# Reading the interface between a nanobody and YafQ

The target was the mRNA interferase YafQ from Bacteroidota, and the sequence used may represent one domain of it. The site was a largely helical surface that mixes hydrophobic and charged side chains.

Target sequence: MYQLEQTGKFKKDIKLAKKRGLDMRLLDEVVTHLVEKGSLPQKNKPHKLTGNYKGFWECHIQSDWLLVWEQDEAIRLITLTRTGTHSDLF

Starting binder, a 119-residue nanobody: QVQLVESGGGLVQAGGSLRLSCAASGSISSEYITGWYRQAPGKQRELVATIEDDGTTYYADSVKGRFTISRDNAKNTVYLQMNSLKPEDTAVYYCRHLDFEDGDLAIYWGQGTQVTVSS

Backbone model:
């Protein structure tokens, strides 16, 4: 089990996702799995980012809905950083 | 902090009905998803049904038409009405609450209630 934190930008992203009518149940499933296991199944295509986002992870909640986070294994902490479309985040 | 207590599980014959309750205590926000998951022996936990703050519901295909999720806001309680129960519905049923007011995610699980459906 991991500790969970969130950035200020992530909080704004969540409010926007809810306002857009995105299915918050899908986010719930992904975050739950991530907190409990520290990993995600292949269907979410989890991977590390490079370049300006080195040190961050990314996955797909669904088509064109991304979740970005950092994960510190030493203290078992997950920091939810961003969520939204590829255009919104990059 | 939120605590969740499930009740209403038990032993029932196939074709019967049960109503599960999930009572929440503590600080309940205005933005949330509450739902039921179940785990049968040797299987992974699976989503059964959810209800959101705005009343939007979701049901897994295996329970559509047989199960109904509902909410009593005055009691901070979510119910799962399970009709036409089948032996394959046998599992531990867990209440789960995701609070996301102001984008702050907080996840809570109940300890589970056993449902056993005999043939």
């Amino acid at each position: 089990m991991y500790q969970l934190e969130q950035t200020g930008k992530f909080k704004k992203d969540i409010k926007l996702a809810k306002k857009r009518g995105l299915d918050m149940r899908l986010l719930d499933e992904v975050v739950t799995h991530l907190v409990e296991k520290g990993s995600l199944p292949q269907k979410n295509k989890p991977h590390k980012l490079t370049g300006n986002y080195k040190g961050f992870w990314e996955c797909h909640i669904q088509s064109d809905w991304l979740l970005v986070w950092e994960q510190d294994e030493a203290i078992r902490l997950i920091t939810l950083t961003r969520t939204g479309t590829h255009s919104d985040l990059f | 902090q939120v605590q969740l207590v499930e009740s209403g599980g038990g032993l029932v014959q196939a074709g019967g009905s049960l109503r599960l309750s999930c009572a929440a205590s503590g600080s309940i926000s205005s933005e949330y998803i509450t739902g039921w998951y179940r785990q049968a022996p040797g299987k992974q936990r699976e989503l059964v049904a959810t209800i959101e703050d705005d009343g939007t519901t979701y049901y897994a295909d295996s329970v559509k038409g047989r199960f109904t999720i509902s909410r009593d806001n005055a009691k901070n309680t979510v119910y799962l009405q399970m009709n036409s129960l089948k032996p394959e519905d046998t599992a531990v049923y867990y209440c789960r609450h995701l609070d996301f007011e102001d984008g702050d995610l907080a996840i809570y699980w109940g300890q589970g209630t056993q449902v056993t459906v005999s043939s």

Numbering is sequential along each chain and follows no antibody scheme. The structures were computed, and every binding effect is a prediction drawn from them, not a measurement.

In the starting model, the binder's CDR3 laid F100 against target I14, K18 and M24, and L105 against target Q6, F10 and V31. Binder L47, T50 and Y58 gathered around target R25, while binder R45, D53, R96 and D104 formed salt bridges to target E36, K18, D28 and K11, respectively. In each round a script mutated the best design so far, which I call the template.

## 1. Y58P

Binder Y58, in CDR2, lay against target R25. The Y58P variant was predicted to lose a great deal of affinity, and the starting design remained the template. No reliable pose emerged. Proline restricts the backbone and removes an amide hydrogen, so I suspect it disturbed the local fold.

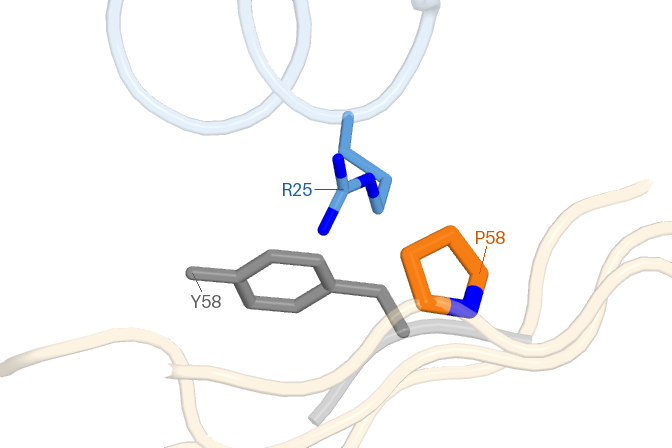
Y58P beside target R25, with the old side chain in gray, the new in orange and the target residue in blue. Throughout, dashed lines are the polar contacts of just the one model drawn; the discussion ignores those that don't recur across predictions.

## 2. Y58E and L98H

Binder Y58 touched target R25, and L98 in CDR3 rested on target D28. If Y58E and L98H were made together, binding would probably be badly compromised, so neither was kept. The variant could not be placed with confidence. Glutamate might seem a natural partner for arginine, but both mutations made packing side chains more polar, and their effects could not be separated.

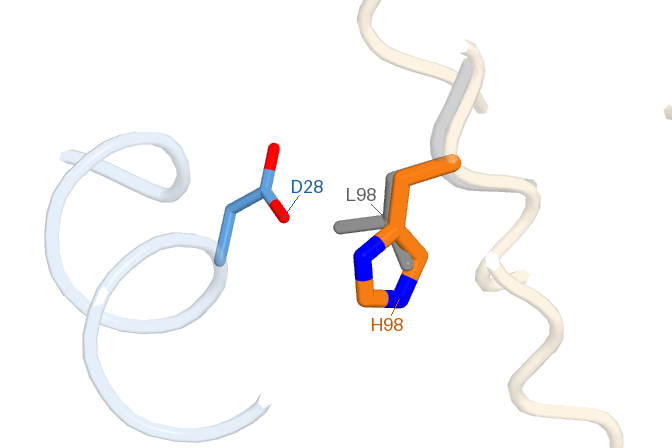
L98H near target D28, with the variant laid onto the template's pose.

## 3. Y58F and D104S

Binder Y58 leaned on target R25, while D104 in CDR3 both packed and formed a salt bridge with target K11. When Y58F and D104S were introduced, predicted binding improved, and this variant became the template.

F58 still met target R25, and S104 hydrogen-bonded to target K11. Apparently the ring did not need its hydroxyl, and a neutral polar group could serve the lysine. Either mutation could have supplied the gain.

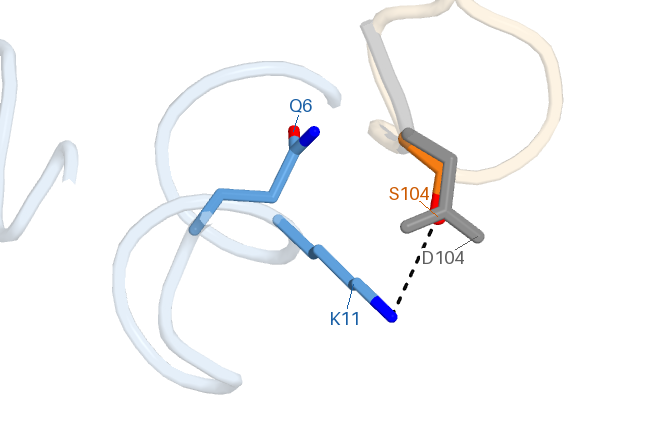
D104S with target Q6 and K11.

## 4. I107M

Binder I107, in CDR3, only grazed target L4 and V31. In the model I107M seemed to help binding, and it was carried forward.

M107 settled against target V31. Binder L105 exchanged its contact with V31 for target I14 and L27, binder I33 picked up target R25, and binder R96 stopped packing against target T32. The longer, unbranched methionine probably reached the hydrophobic surface more easily and let its neighbors adjust.

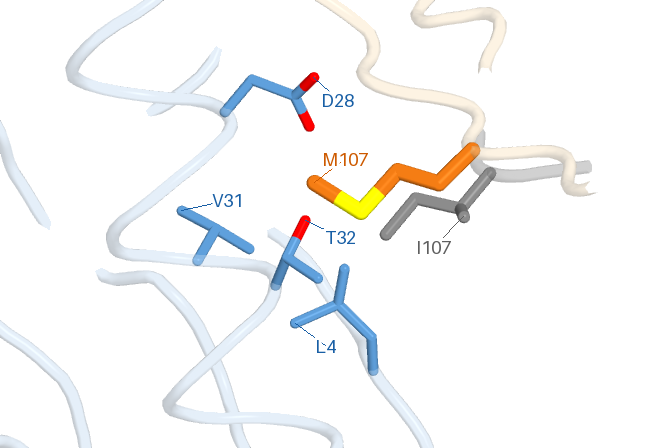
I107M among target L4, D28, V31 and T32.

## 5. M107L

Binder M107 now sat on target V31. According to the model, M107L probably left recognition of the target intact, and with no clear gain the template kept methionine.

L107 only brushed target L4, V31 and T32. However, binder R96 and L105 regained their packing against target T32 and V31, respectively, and binder W109 hydrogen-bonded to target E36. These contacts may have offset the looser fit.

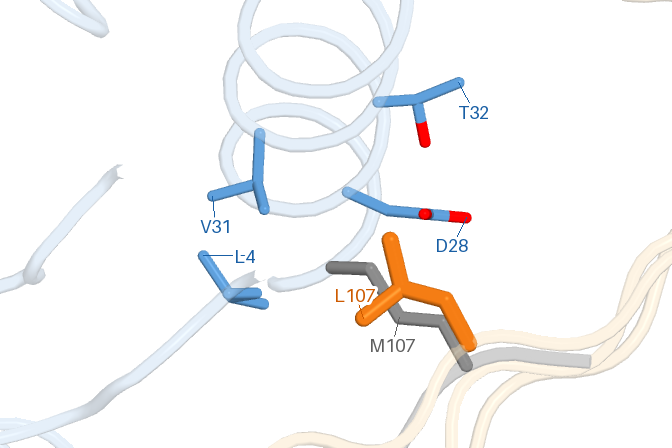
M107L among target L4, D28, V31 and T32.

## 6. F58G and L98F

Binder F58 covered target R25, and binder L98 met target D28. The variant with F58G and L98F was predicted to keep about the same affinity, and the template stayed as it was.

G58 hardly reached R25, whereas F98 spanned target L27 and D28. Binder G103 gained a backbone hydrogen bond to target Q6 and binder L105 regained target V31, though binder S104 no longer packed against target K11. New packing at position 98 may have paid for the missing ring at 58, but neither mutation was tested alone.

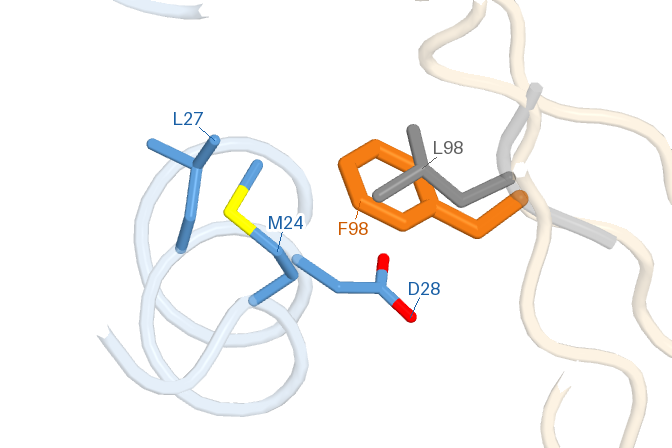
L98F with target M24, L27 and D28.

## 7. L98I and G103R

Within CDR3, L98 lay on target D28, and G103 skimmed target Q6, K11, I14 and K15. Were L98I and G103R made, binding would probably suffer severely, and the pair was dropped. There was no trustworthy pose to inspect. Arginine would bring bulk and positive charge close to the target's lysines, although the isoleucine may also have contributed.

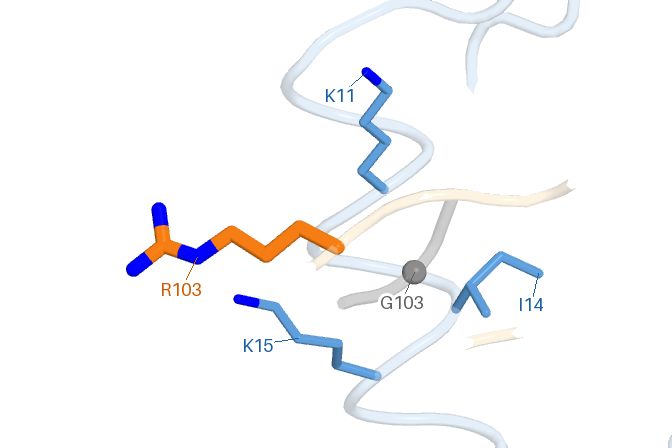
G103R near target K11, I14 and K15, with the variant laid onto the template's pose.

## 8. G103N

This round changed only binder G103, with its glancing contacts to target Q6, K11, I14 and K15. When G103N was introduced, modelled binding was greatly weakened, so glycine stayed.

The complex had no dependable geometry. Since asparagine is neutral, charge repulsion could not be the general explanation at this position. More likely the loop needed glycine's small size or its backbone freedom.

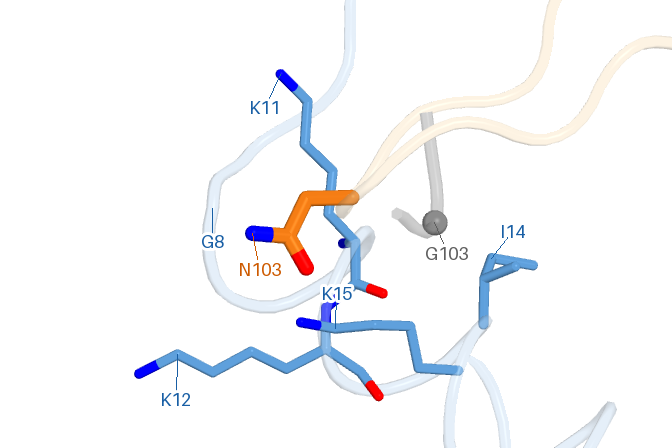
G103N near target K11, K12, I14 and K15, with the variant superposed on the template's pose.

## 9. E52L and S104A

In this template, E52 in CDR2 formed a salt bridge with target K18 but lay near the like-charged target D23, and binder S104 rested against target K11. Together, E52L and S104A seemed to hurt predicted binding badly, and neither was retained.

L52 packed against target R25, while A104 made only faint contact with target Q6 and K11. Binder I33 lost target R25, and binder L105 lost target L27. Removing polar groups near the target's lysines may have been costly, but I could not assign the damage to either mutation.

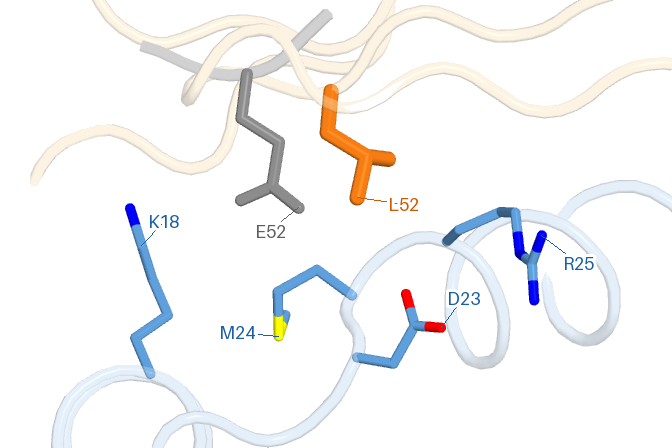
E52L with target K18, D23, M24 and R25.

## 10. G103Q

Binder G103 lay just within reach of target Q6, K11, I14 and K15. By the model's account, G103Q probably impaired recognition severely, and the template was unchanged. No convincing pose was found. A longer, more flexible amide did not rescue the position, which supported the idea that a side chain here crowds the helix or strains the loop.

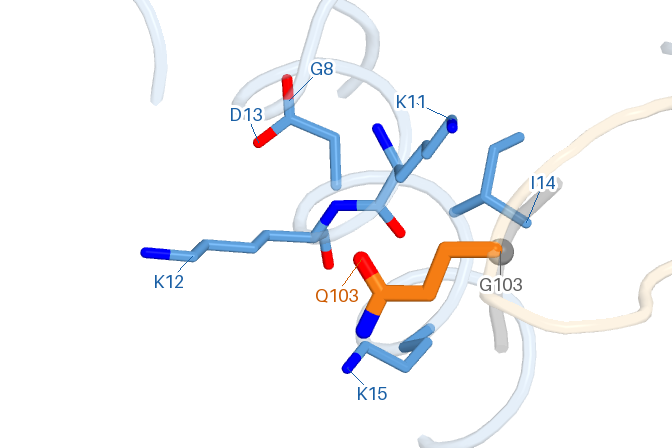
G103Q near target K11, K12, I14 and K15, with the variant laid onto the template's pose.

## 11. L98I

Binder L98, against target D28, was now mutated on its own. The L98I variant was predicted to lose affinity and was set aside.

I98 still touched D28, but binder L105 lost target I14. Branching closer to the backbone may have shifted CDR3. The loss was milder than in round 7, suggesting that G103R had added harm there.

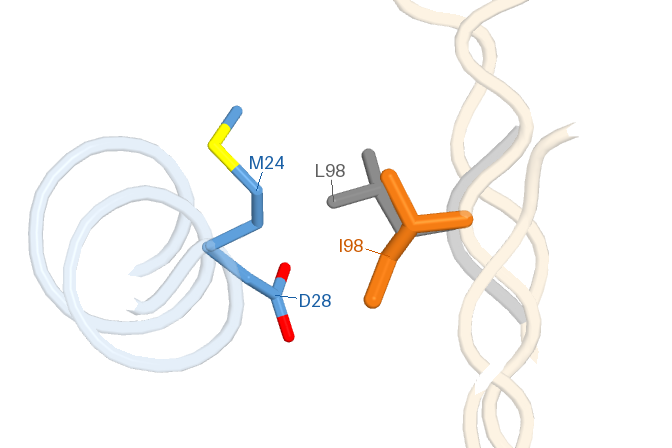
L98I with target M24 and D28.

## 12. E31D and E52Q

E31 in CDR1 scarcely reached target K18, while binder E52 paired with that lysine close to target D23. If E31D and E52Q were made, binding would probably improve, and both entered the template.

D31 now made a salt bridge to K18, and Q52 sat lightly against target D23, M24 and R25. Binder F100 and L105 gained packing with target I14 and V31, respectively. My reading is that the pair kept an acidic partner for the lysine while relieving repulsion from D23, though the individual contributions were not isolated.

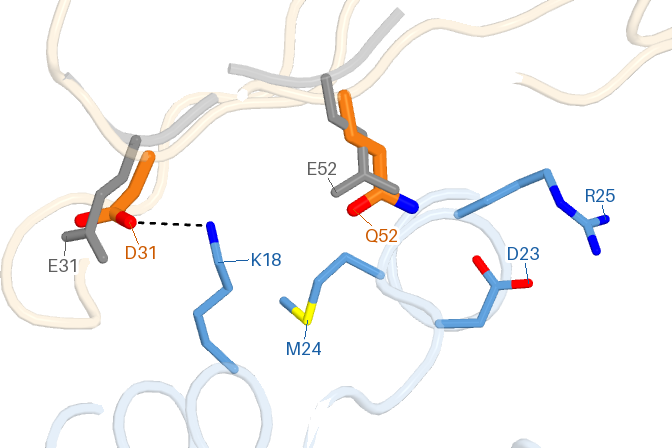
E52Q and E31D with target K18, D23, M24 and R25.

## 13. L98R

In the new template, binder L98 still lay against the acidic target D28. When L98R was introduced, predicted binding was sharply weakened, and leucine was retained.

R98 packed and formed a salt bridge with D28 and hydrogen-bonded to target T32. Binder D31, I33 and G103 also gained contacts. Against that, binder L47 and T50 came away from target R25, and binder F100 from target I14. Accommodating arginine may have cost more packing than it was worth, particularly as binder R96 already paired with D28.

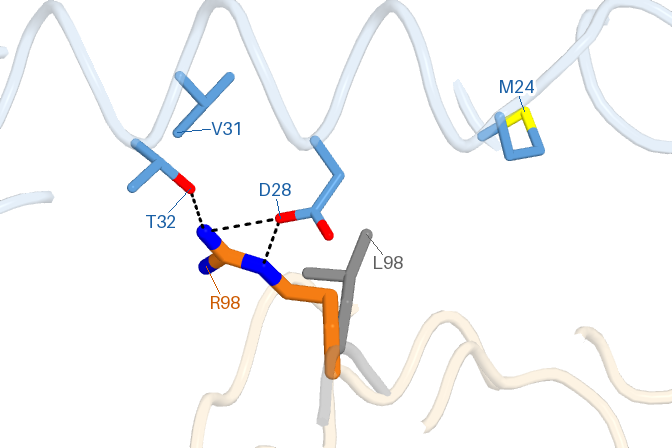
L98R with target M24, D28, V31 and T32.

## 14. L98Y

Here tyrosine replaced the binder leucine that touched target D28. In the prediction L98Y seemed to hurt binding greatly, and it was discarded.

The pose was too uncertain to interpret. Phenylalanine had been tolerated in round 6, so an aromatic ring as such was not a sufficient explanation. The hydroxyl may have mattered, or the different background, which then included F58G.

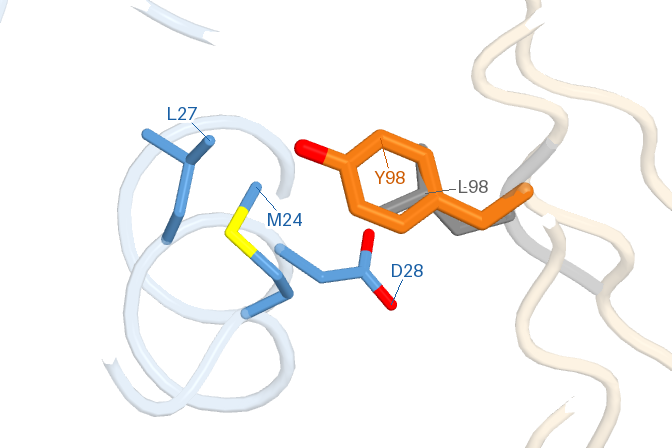
L98Y with target M24, L27 and D28.

## 15. S104K and M107T

In CDR3, S104 lay against target K11 and M107 against target V31. Per the model, S104K with M107T probably impaired recognition heavily, and the template stood.

The binder adopted a different pose, with its K104 grazing target Y53 and L89 and its T107 making a backbone-to-backbone hydrogen bond with target N52. A positive charge facing K11, a shorter and more polar residue facing V31, or both could have disfavored the original site.

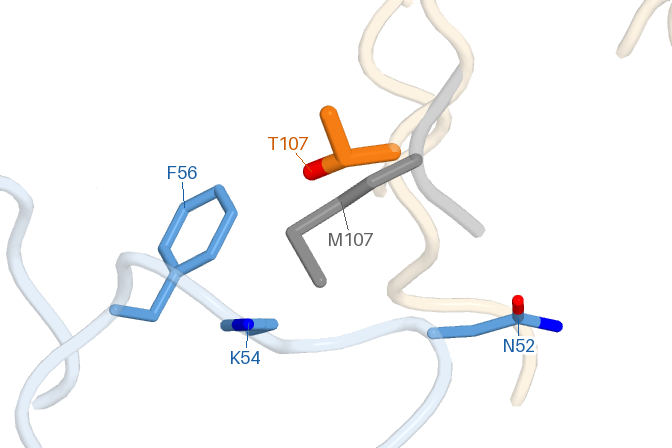
M107T near target N52, K54 and F56, with the old binder laid onto the new pose.

## 16. F58W and L98I

Binder F58 contacted target R25, and binder L98 contacted target D28. The variant carrying F58W and L98I was computed to lose much of its affinity and was not kept.

Both new residues held the same partners. Binder I33 moved from target R25 to M24, binder D31 added packing against target K18, and binder L105 lost target V31. L98I alone had cost less, so the bulkier tryptophan may have added to the loss, although that comparison involved an earlier template.

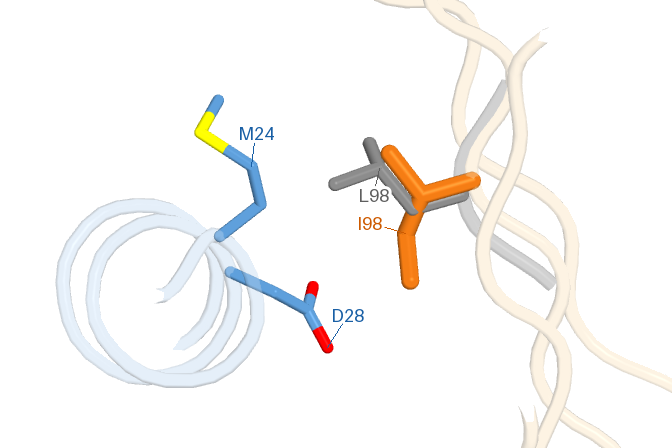
L98I in the double mutant, with target M24 and D28.

## 17. F100S

F100 in CDR3 lay across target I14, K18 and M24. If F100S were made, binding would probably be severely compromised, so phenylalanine stayed. The model gave no secure placement. Serine is too small and polar to cover that patch, and the ring was probably an anchor for the loop.

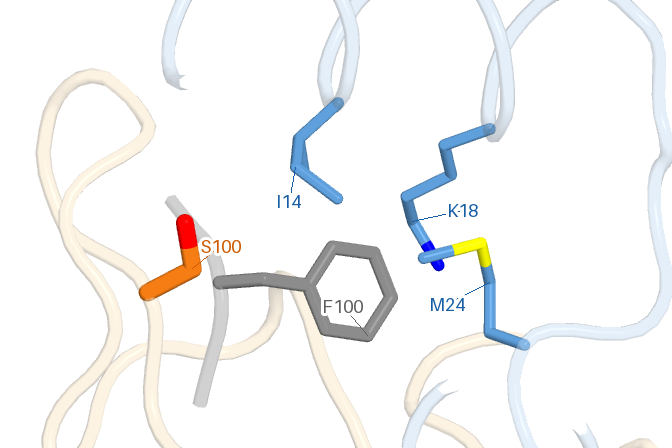
F100S with target I14, K18 and M24.

## 18. L98D

Binder L98 presented a neutral, nonpolar surface to target D28. When L98D was put into the template, computed binding fell steeply, and the mutation was rejected. No pose could be trusted, but facing one carboxylate with another while giving up hydrophobic packing was a plausible cause.

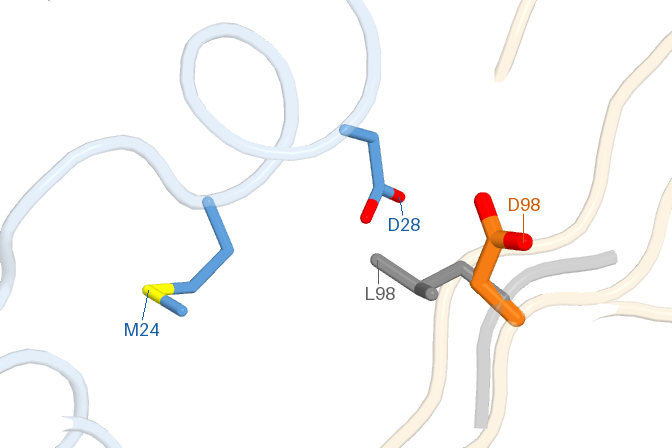
L98D with target M24 and D28.

## 19. R96N

R96 in CDR3 formed a salt bridge with target D28 and a hydrogen bond with target T32. R96N seemed to do great harm to modelled binding, and arginine was kept.

N96 made only marginal contact with either partner. Binder I33, Y37 and L47 gained packing against target M24, T32 and E29, respectively, while binder T50, S104 and L105 lost it against target R25, K11 and L27. Asparagine probably lacked the reach and charge to hold this part of the helix.

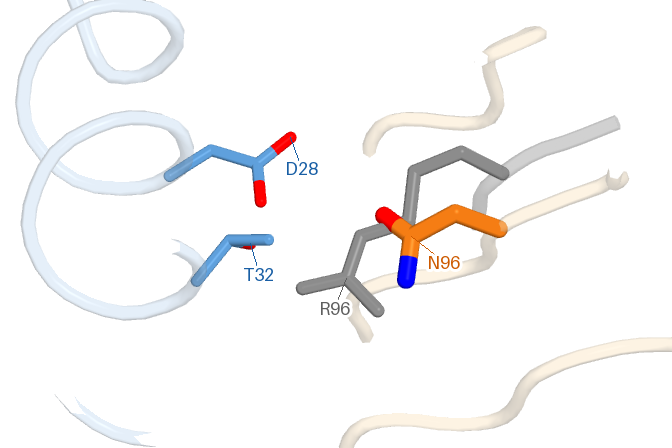
R96N with target D28 and T32.

## What this target wants from a binder

The best design came from round 12 and carried E31D, E52Q, Y58F, D104S and I107M. It was predicted to bind far better than the starting nanobody, and its interface was modelled with confidence.

Final sequence: QVQLVESGGGLVQAGGSLRLSCAASGSISSDYITGWYRQAPGKQRELVATIQDDGTTFYADSVKGRFTISRDNAKNTVYLQMNSLKPEDTAVYYCRHLDFEDGSLAMYWGQGTQVTVSS

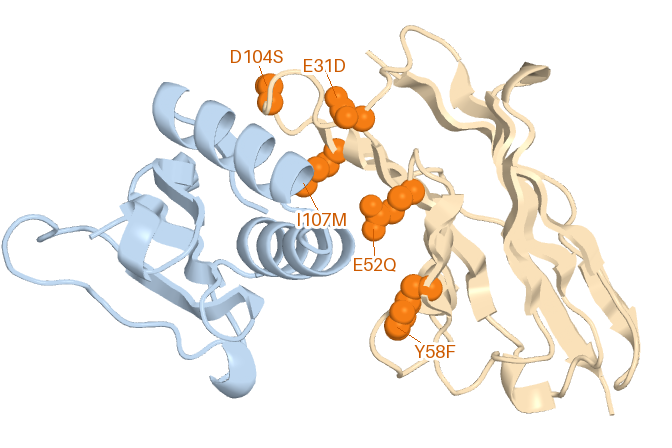
The whole final complex, with the target in pale blue, the binder in pale orange and the side chains that differ from the start as orange spheres.

The predictions favor a hydrophobic center supplied by CDR3. Binder F100 covered target I14, K18 and M24, and methionine or leucine at binder position 107 suited the surface near target V31. Binder L105, never mutated, met target Q6, F10, I14, L27 and V31. Leucine was the dependable choice at binder position 98 despite facing an acid, with phenylalanine tolerated alongside F58G.

Around that center, they favor arginine at binder position 96 for target D28 and T32, and acids at binder positions 31 and 53 for target K18. Neutral polar residues at binder positions 52 and 104, and phenylalanine at 58 against target R25, also fared well, although these and D31 arrived in paired mutations. Binder I33, L47 and T50 around target R25, and the salt bridges from binder R45 and D53, were present in the final model but were not tested by mutation.

The predictions argue against replacing binder G103, putting proline at 58, or trading F100 or R96 for small polar residues. At binder position 98 they disfavor isoleucine, tyrosine and charges of either sign, even an arginine that made a new salt bridge.